Student: The site has a tyrosine standing just past a run of glycines along one helix. What protein is this?

Tutor: A Rap1a immunity protein domain-containing protein from Betaproteobacteria, paired here with a 91-residue helical minibinder. All structures and changes in binding are computed, not measured.

Student: Here is the target: MRRLILALALLTSGVAVAADSSTFQLRNADDLVVACSVPQDHALYANATGFCHGLLVGAYSYYNATVSAENRFICTPTPVPTRAKVMNEFVAWAKSRPQYMNDPPLDALFRYLAETYPCRK

And the starting binder: GEDEDEDELEEETLKLLESFSSYLAEFKEDIINSNISPEEAIKEIYEALGFLYAILYFGNAKNGIFSEEDIEEILSEMYEFLEFIYFFYFN

Modelled complex:
């Protein structure tokens, strides 16, 4: 896992910008919050927004493919929220919860999803 | 039970990686055929990187499906693809 994180950071450094080389390492949830909140006028906006949304799609695709119906703990509403809405609200949720910022990124993301989209009885 | 759940988990994880590999092959063809601008290619490659990170995180860290050696092989393929994009657009 550390090699994957370092490899992604090196690839982004070689193309994008040395100043934010650590953001795509995703060492912890704080890195995910940073990647998902890069402002629109930032040189890395397309990179970071793409990465942020791709991460959500990958994580949720894995959950959908691997968690059986009886073990589901995230129940999306109708209509299904957009990727941007989910990740923007995750960022807002995370910024008020510094105790989770050293957690693994996808653990923090799934904590948010489970709290926000619980399955009702 | 538990053994059946692990077999299904591995199967579904590998299906996701196969789908990802097919997507990258199609994306490479779109680049070669000049169907994608450099700016759009950057966005799409970063979407692919985010997707791959999530699959590898769950497949390795959470479910133990991938060994370190498996991850190194997957990363090596991704590095080759990224070198192709860099060479194609900037050489």
């Amino acid at each position: 896992m550390r090699r994957l994180i370092l490899a992604l950071a090196l690839l982004t450094s070689g193309v994008a910008v040395a100043a934010d080389s650590s953001t795509f390492q995703l060492r912890n949830a704080d890195d995910l919050v940073v990647a998902c909140s890069v402002p629109q006028d930032h040189a890395l906006y397309a990179n970071a927004t793409g990465f942020c949304h791709g991460l959500l799609v990958g994580a949720y695709s894995y959950y959908n493919a691997t968690v059986s119906a009886e073990n589901r703990f995230i129940c999306t509403p109708t209509p299904v929220p957009t990727r941007a809405k989910v990740m923007n609200e995750f960022v807002a949720w995370a910024k008020s919860r510094p105790q989770y910022m050293n957690d693994p990124p996808l653990d923090a993301l799934f904590r948010y999803l489970a709290e926000t989209y619980p399955c009702r009885k | 039970g538990e053994d059946e759940d692990e077999d299904e988990l591995e199967e579904e994880t590998l299906k996701l990686l196969e789908s990802f590999s097919s997507y990258l092959a199609e994306f490479k063809e779109d680049i070669i055929n000049s169907n994608i601008s450099p700016e759009e290619a950057i966005k799409e490659i970063y979407e692919a990187l985010g997707f791959l990170y999530a699959i590898l995180y769950f497949g390795n860290a959470k479910n133990g499906i991938f060994s370190e050696e498996d991850i190194e092989e997957i990363l090596s393929e991704m590095y080759e693809f990224l070198e192709f994009i860099y060479f194609f657009y900037f050489n």

Each step edits the reference, the best binder so far. The first brings Y23F, I36P and L49Q. Of these, only Leu49 holds a contact, with target Phe51. How does the variant fare?

Tutor: Worse, by prediction. Gln49 keeps that contact and adds target Leu11, but binder Leu9 and Thr13 leave target Tyr62. A polar amide may suit this oily patch poorly.

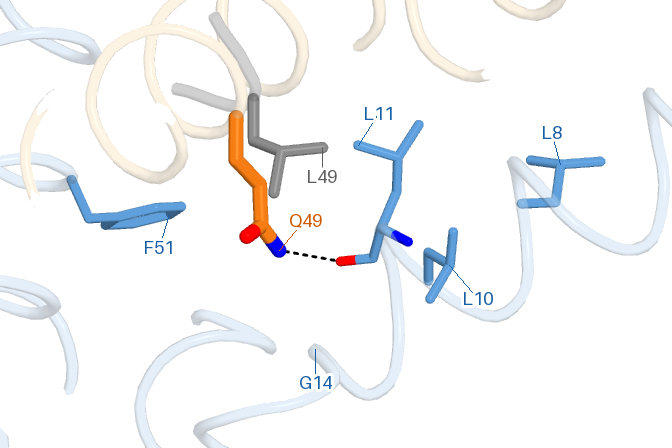
L49Q near target Leu11 and Phe51, with the old side chain gray, the new one orange and the target blue. In every panel, a dashed line is a polar contact in that particular model; the description keeps to bonds found in a majority of the models.

Student: Next come T13A, Y53D and L75K. Thr13 hydrogen-bonds to target Tyr62, Tyr53 meets target Leu55 and bonds to Leu26's backbone, and Leu75 hardly engages. Up, down or flat?

Tutor: About flat in the prediction, so the reference stays. The binder shifts, Asp53 rests on target Phe51, and Ala13 and Lys75 hold nothing. New contacts, such as binder Tyr23 with target Val57, may offset the losses.

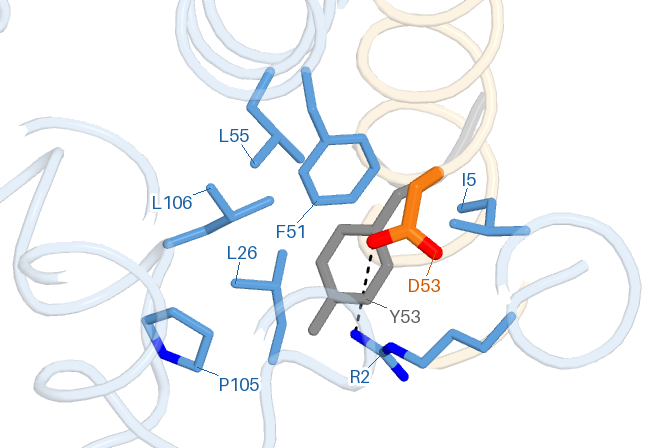
Y53D among target Leu26, Phe51 and Leu55.

Student: Take Y46Q, E47L and Y57I. Tyr46 covers target Phe24, Asn47, Gly50 and Phe51, Glu47 meets target Gly50, and Tyr57 reaches target Pro104, Leu106 and Asp107. Verdict?

Tutor: Predicted to be very detrimental, with no reliable placement. Losing rings at both ends of the binder's central helix probably removes too much contact surface.

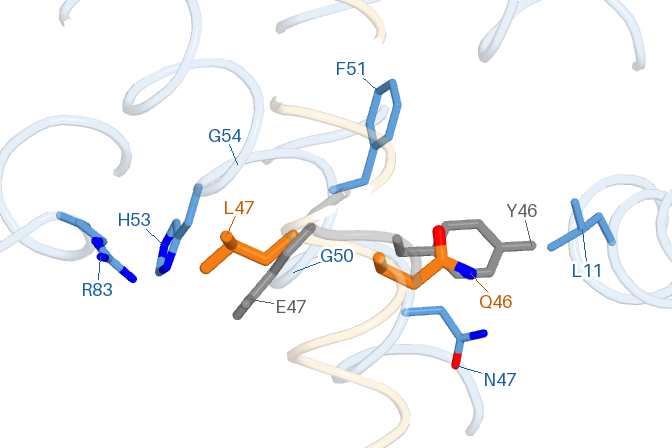
Y46Q and E47L near target Asn47, Gly50 and Phe51.

Student: What of F51Y, K62R and L82I? Binder Phe51 lies over target Val57, Gly58 and Ser61, with a backbone bond to Gly54. Lys62 pairs with target Asp107, and Leu82 grazes target Leu11. Is binding diminished?

Tutor: No, predicted binding is greatly enhanced, and this becomes the reference. Tyr51 and Arg62 keep their predecessors' contacts, Ile82 holds none, and a shift lets binder Tyr86 hydrogen-bond to target Asn47. Tyrosine's hydroxyl may suit the polar edge by Ser61, but no edit is isolated.

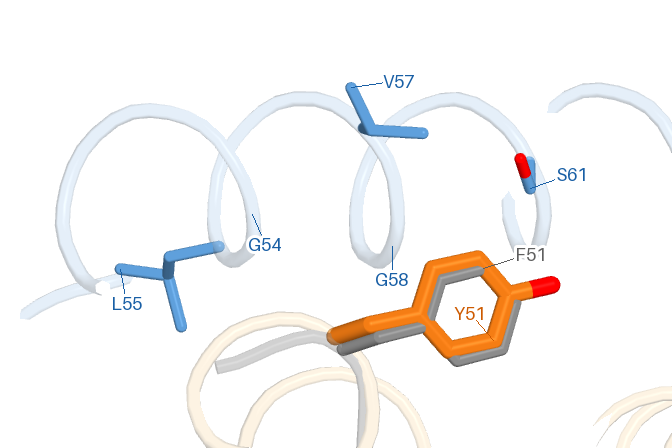
F51Y over target Gly54, Val57, Gly58 and Ser61.

Student: How does T13R, G50H, Y57N compare? Thr13 bonds to target Tyr62, binder Gly50 skims target Phe51, Gly54 and Leu55, and Tyr57 meets target Pro104, Leu106 and Asp107.

Tutor: It is predicted to fare far worse, and its position is uncertain. Glycine lets helices approach closely, so histidine may wedge them apart, though the other edits also remove contacting side chains.

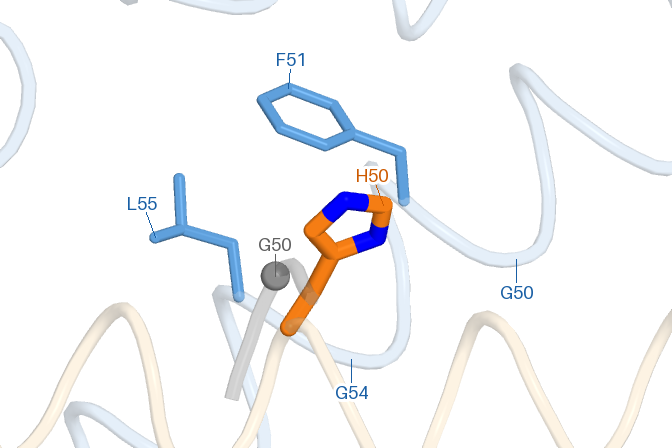
G50H facing target Phe51, Gly54 and Leu55.

Student: Then L16Y, I42S and E47L. Leu16 rests on target Tyr62 and Ala65, Ile42 brushes target Ala46 and Asn47, and Glu47 meets target Gly50. Which way does binding go?

Tutor: Sharply down in the model, with no dependable arrangement. Tyrosine may be too bulky for Leu16's place, but that is conjecture.

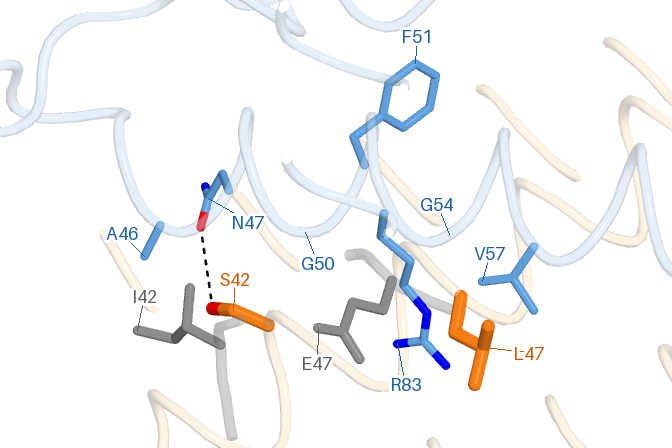
E47L and I42S near target Ala46, Asn47 and Gly50.

Student: Your verdict on L16W, I42L and Y51F? Leu16 and Ile42 sit as before, and Tyr51 covers target Val57, Gly58 and Ser61.

Tutor: Detrimental, the prediction says. Trp16 finds no lasting contact, Leu42 only grazes target Asn47, and binder Phe51 leans toward target Gly54, leaving Ser61. Either the added bulk or the missing hydroxyl could be responsible.

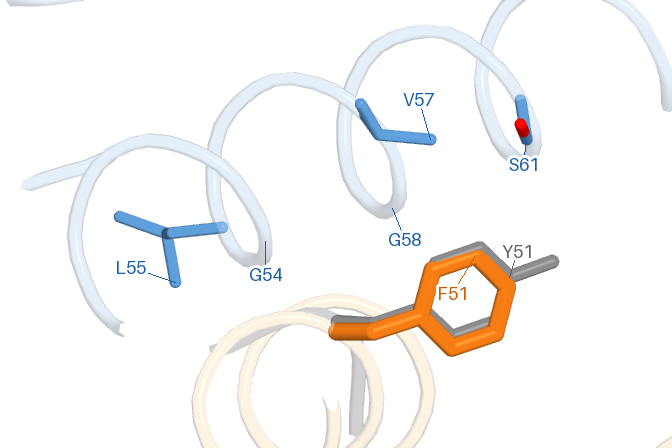
Y51F beside target Gly54, Val57, Gly58 and Ser61.

Student: Consider L16V, F58Q and R62F. Leu16 touches target Tyr62 and Ala65, Phe58 nestles among target Ala59, Tyr62, Leu106 and Phe110, and Arg62 pairs with target Asp107. Does binding weaken?

Tutor: Yes, greatly, as predicted binding goes. Val16 loses Ala65 and Phe62 loses the salt bridge. Gln58 bonds to Ala59's backbone but misses Phe110, and an amide probably fits this hydrophobic pocket poorly.

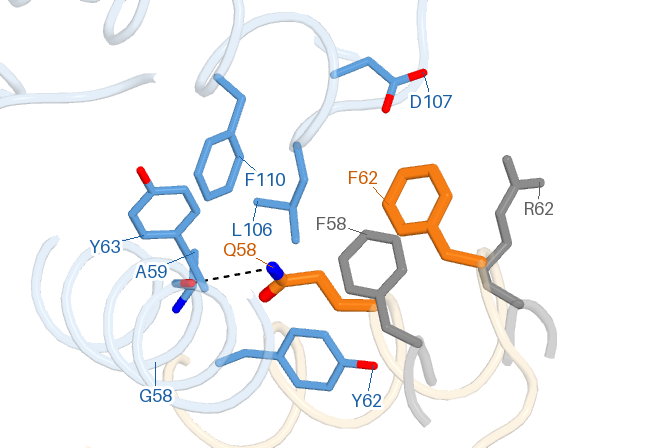
F58Q and R62F near target Tyr62, Asp107 and Phe110, with the old binder laid onto the new pose.

Student: How about Y46Q, A54Q and I55Y? Tyr46 covers target Phe24, Asn47 and Phe51, Ala54 faces target Gly58 and Ala59, and Ile55 leans on target Tyr62.

Tutor: It fares far worse computationally, with no trustworthy docking. Besides the lost ring at binder position 46, larger side chains probably crowd the tight meeting of helices.

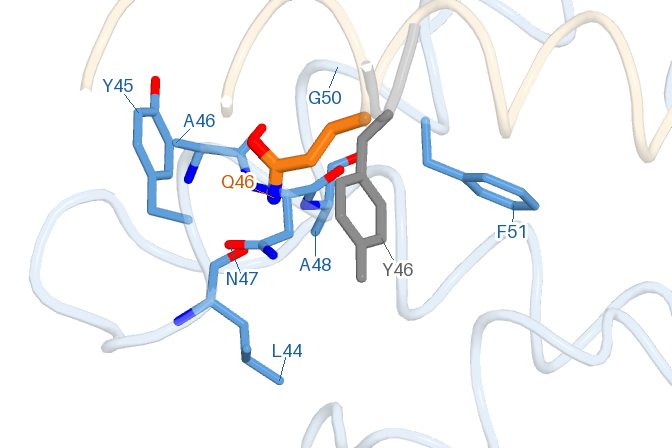
Y46Q near target Asn47, Gly50 and Phe51, with the variant laid onto the earlier pose.

Student: Now T13A, Y51F and Y57F, which each remove a hydroxyl. Thr13 bonds to target Tyr62, Tyr51 reaches target Ser61, and Tyr57 bonds to target Asp107. Up, down or flat?

Tutor: Down, by prediction. The binder shifts, Ala13 and Phe57 disengage, and binder Phe51 again leaves Ser61. That repetition hints that tyrosine suits position 51, without proving it.

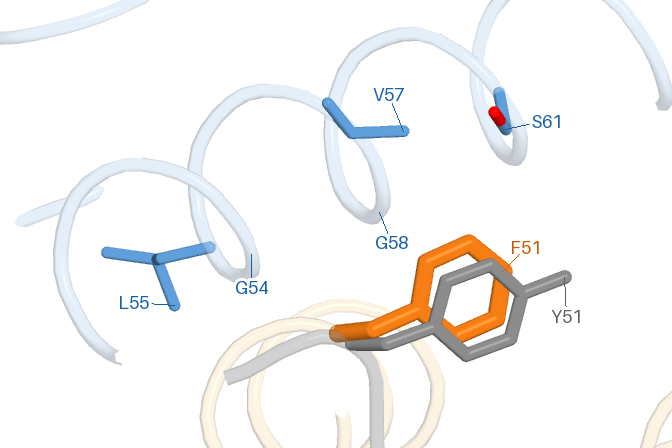
Y51F by target Gly54, Val57 and Ser61, with the old binder laid onto the new pose.

Student: What is the verdict on K43S, Y46S and Y57K? Lys43 skims target Ala46, Thr49 and Gly50, while Tyr46 covers target Phe24, Asn47 and Phe51, and Tyr57 meets target Pro104, Leu106 and Asp107.

Tutor: Strongly detrimental in the model. Ser43 remains marginal, Ser46 reaches only target Asn47 and Gly50, and Lys57 makes no steady contact, even with acidic Asp107. Neither replacement seems to supply a ring's broad surface.

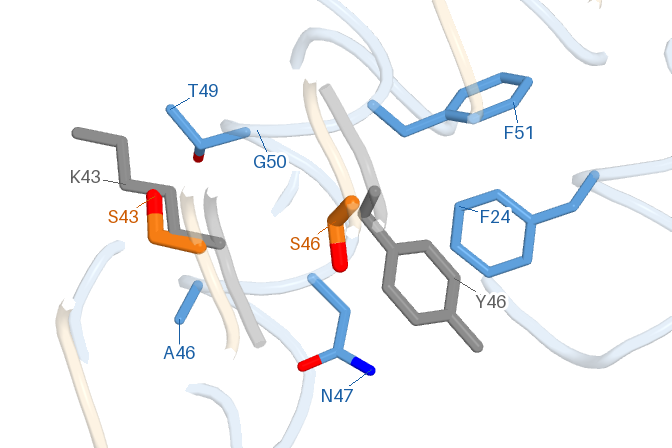
Y46S and K43S near target Phe24, Ala46, Asn47 and Phe51.

Student: Is binding diminished by L16V, E47L and Y86W? Leu16 touches target Tyr62 and Ala65, Glu47 meets target Gly50, and Tyr86 bonds to target Asn47.

Tutor: Yes, it is predicted to be. Leu47 adds target His53 and Gly54, so that edit alone need not prevent docking. But Val16 loses Ala65, Trp86 loses the bond, and binder Thr13 leaves Tyr62, which may outweigh the gain.

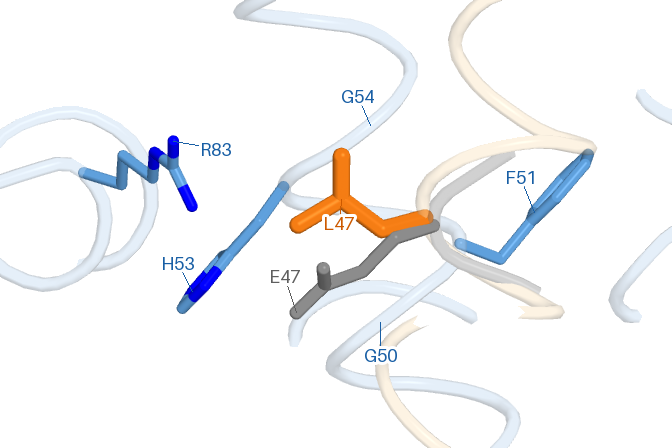
E47L against target Gly50, His53 and Gly54.

Student: How do L49M, Y53F and Y79F fare? Leu49 touches target Phe51, Tyr53 touches target Leu55, and Tyr79 grazes target Phe24.

Tutor: Worse, in the computation. Yet on the target, Met49 adds Leu11, Phe53 adds Leu26, and Phe79 reaches Ala7 and Leu11. These contacts do not explain the decline.

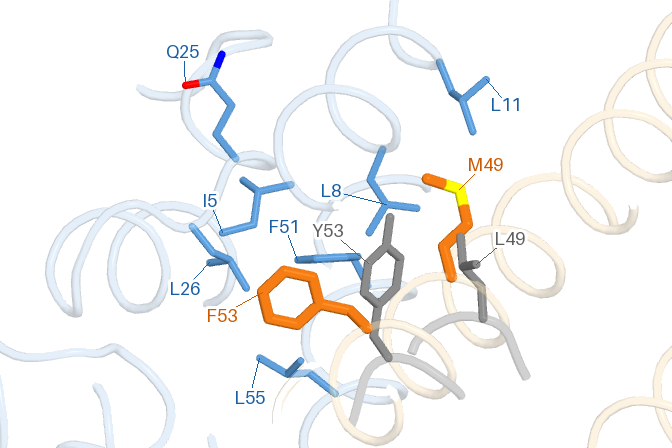
Y53F and L49M among target Leu11, Leu26, Phe51 and Leu55.

Student: Which direction for K43Q, G50W and Y51T? Lys43 brushes target Ala46, Thr49 and Gly50, binder Gly50 skims target Phe51, Gly54 and Leu55, and Tyr51 covers target Val57, Gly58 and Ser61.

Tutor: Far down in the prediction, with no credible placement. Tryptophan probably cannot fit where glycine does, echoing histidine, while threonine offers much less surface than tyrosine.

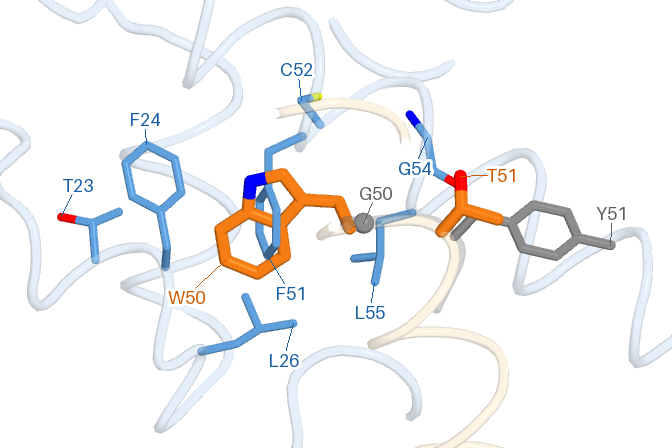
Y51T and G50W near target Phe51, Gly54 and Leu55, with the variant laid onto the earlier pose.

Student: And I45A, Y53T and F58L? Ile45 holds no contact, Tyr53 touches target Leu55, and Phe58 sits among target Ala59, Tyr62, Leu106 and Phe110. Verdict?

Tutor: Beneficial by prediction, making this the reference. Leu58 keeps the whole pocket and adds a backbone hydrogen bond to Tyr62, Thr53 touches target Phe51 and Leu55, and Ala45 stays uninvolved. Smaller side chains may seat the helix more snugly, though the credit cannot be divided. Binder Thr13 loses its hydrogen bond and Tyr57 leaves target Pro104 and Leu106, so those contacts appear dispensable.

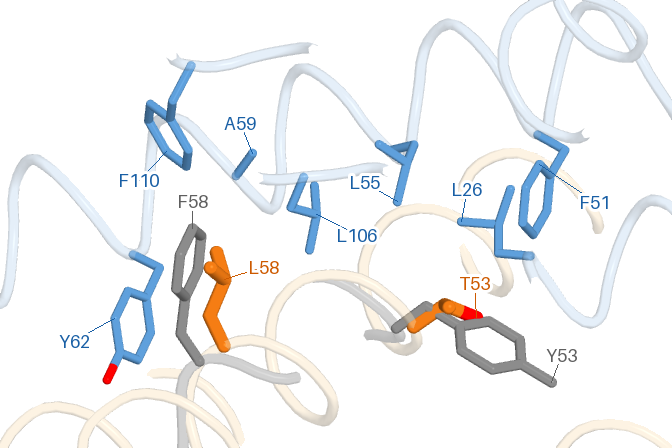
F58L and Y53T among target Phe51, Leu55, Tyr62, Leu106 and Phe110.

Student: Do T13A, Y46G and Y79E diminish binding? Thr13 touches target Tyr62, Tyr46 covers target Phe24, Asn47, Gly50 and Phe51, and Tyr79 grazes Phe24.

Tutor: Yes, the predicted loss is large. The binder shifts, Ala13 scarcely reaches Tyr62, Glu79 disengages, and Gly46 keeps only a backbone bond to Phe51. Glycine removes the ring's packing and may also loosen the helix.

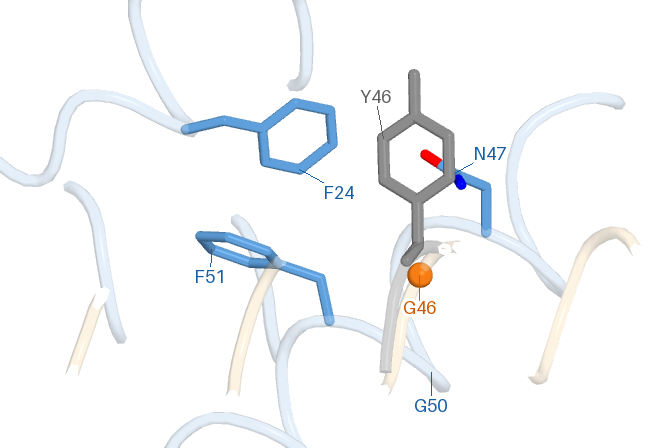
Y46G opposite target Phe24, Asn47, Gly50 and Phe51.

Student: How does T53V, L75Y, Y86W compare? Thr53 touches target Phe51 and Leu55, Leu75 holds no contact, and Tyr86 bonds to target Asn47.

Tutor: It is modelled as far worse. Val53 keeps threonine's partners and Tyr75 gains none. Trp86 again loses its bond, and binder Tyr57 loses one to the backbone of target Gln25. Those losses may contribute, but hardly explain so large a drop.

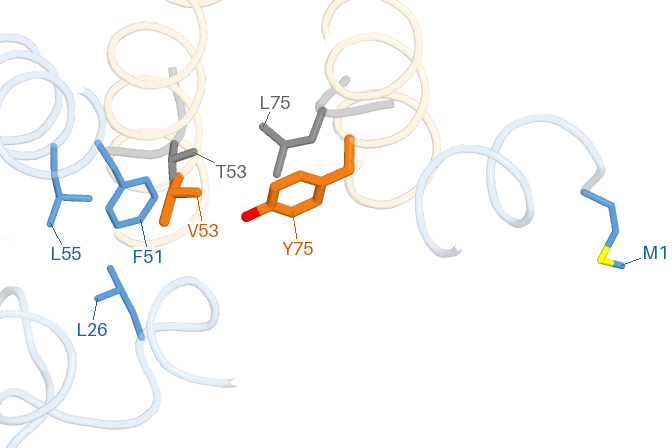
T53V and L75Y, with target Met1, Leu26, Phe51 and Leu55.

Student: Up, down or flat for Y46F, R62K and Y79K? Tyr46 covers the patch around target Phe51, Arg62 now rests on target Tyr62, and Tyr79 grazes target Phe24.

Tutor: Predicted binding goes down. In a shifted pose, Phe46 keeps its patch and adds target Leu11, Lys62 pairs with target Asp107, and Lys79 touches target Leu10. Binder Tyr57 loses its Gln25 bond, but the contacts give no clear cause.

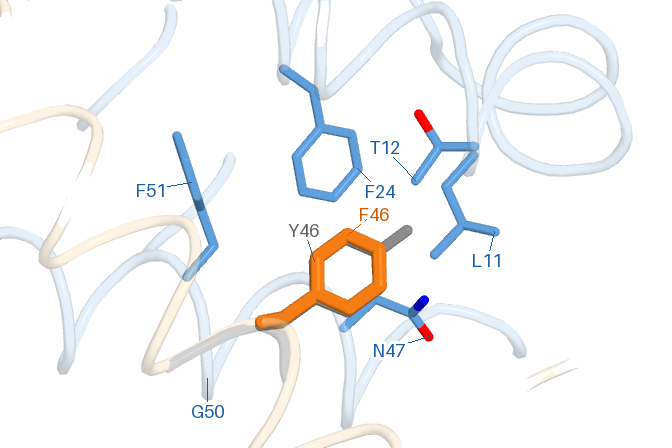
Y46F among target Leu11, Phe24, Asn47 and Phe51.

Student: Verdict on E12M, Y46N and Y79W? Glu12 touches target Ala65, Tyr46 covers target Phe24, Asn47, Gly50 and Phe51, and Tyr79 grazes Phe24.

Tutor: Detrimental, as computed. Met12 keeps Ala65, while Asn46 retains only Asn47 and Gly50. Trp79 settles on Phe24, perhaps partly making up for the missing ring.

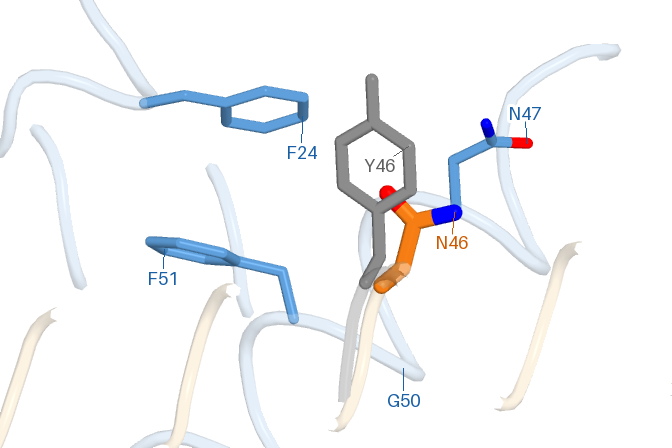
Y46N near target Phe24, Asn47, Gly50 and Phe51.

Student: Which design is best overall?

Tutor: The one carrying F51Y, K62R and L82I, then I45A, Y53T and F58L. It has a confidently modelled interface and is predicted to bind far better than the start: GEDEDEDELEEETLKLLESFSSYLAEFKEDIINSNISPEEAIKEAYEALGYLTAILYLGNARNGIFSEEDIEEILSEMYEFIEFIYFFYFN

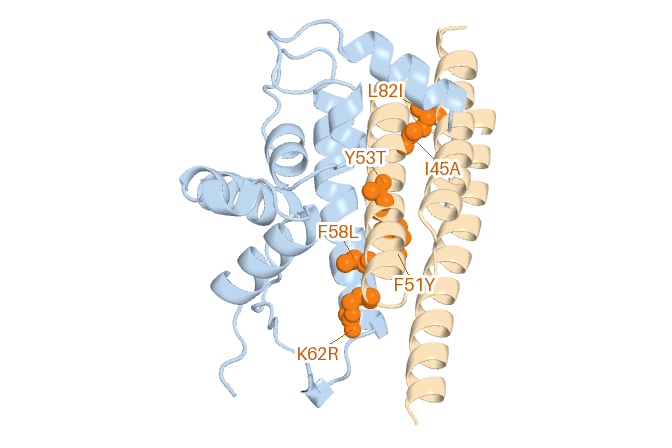
The final complex, with the target pale blue, the binder pale orange and the changed side chains as orange spheres.

Student: So what does this target want from a binder?

Tutor: The predictions favor a helix lying close along target Gly50, Gly54 and Gly58, with small binder Gly50 and Ala54 at the meeting point. They favor binder Tyr46 across target Phe24 and Phe51, Tyr51 beside target Ser61, and hydrophobic Leu58 in the pocket by target Leu106 and Phe110. Leu49 and compact Thr53 meet target Phe51, while Leu16, Ile55 and Arg62 flank target Tyr62. At the edges, binder Tyr57 and Tyr86 hydrogen-bond to target Gln25 and Asn47.

Since edits come in groups, each preference is an inference. Still, the predictions argue against bulk at binder positions 16, 50 and 54, a polar side chain at 58, and replacing the tyrosines at 46, 51, 57 and 86. They also give little reason to chase contacts with target Leu11, which repeatedly appear without a predicted gain.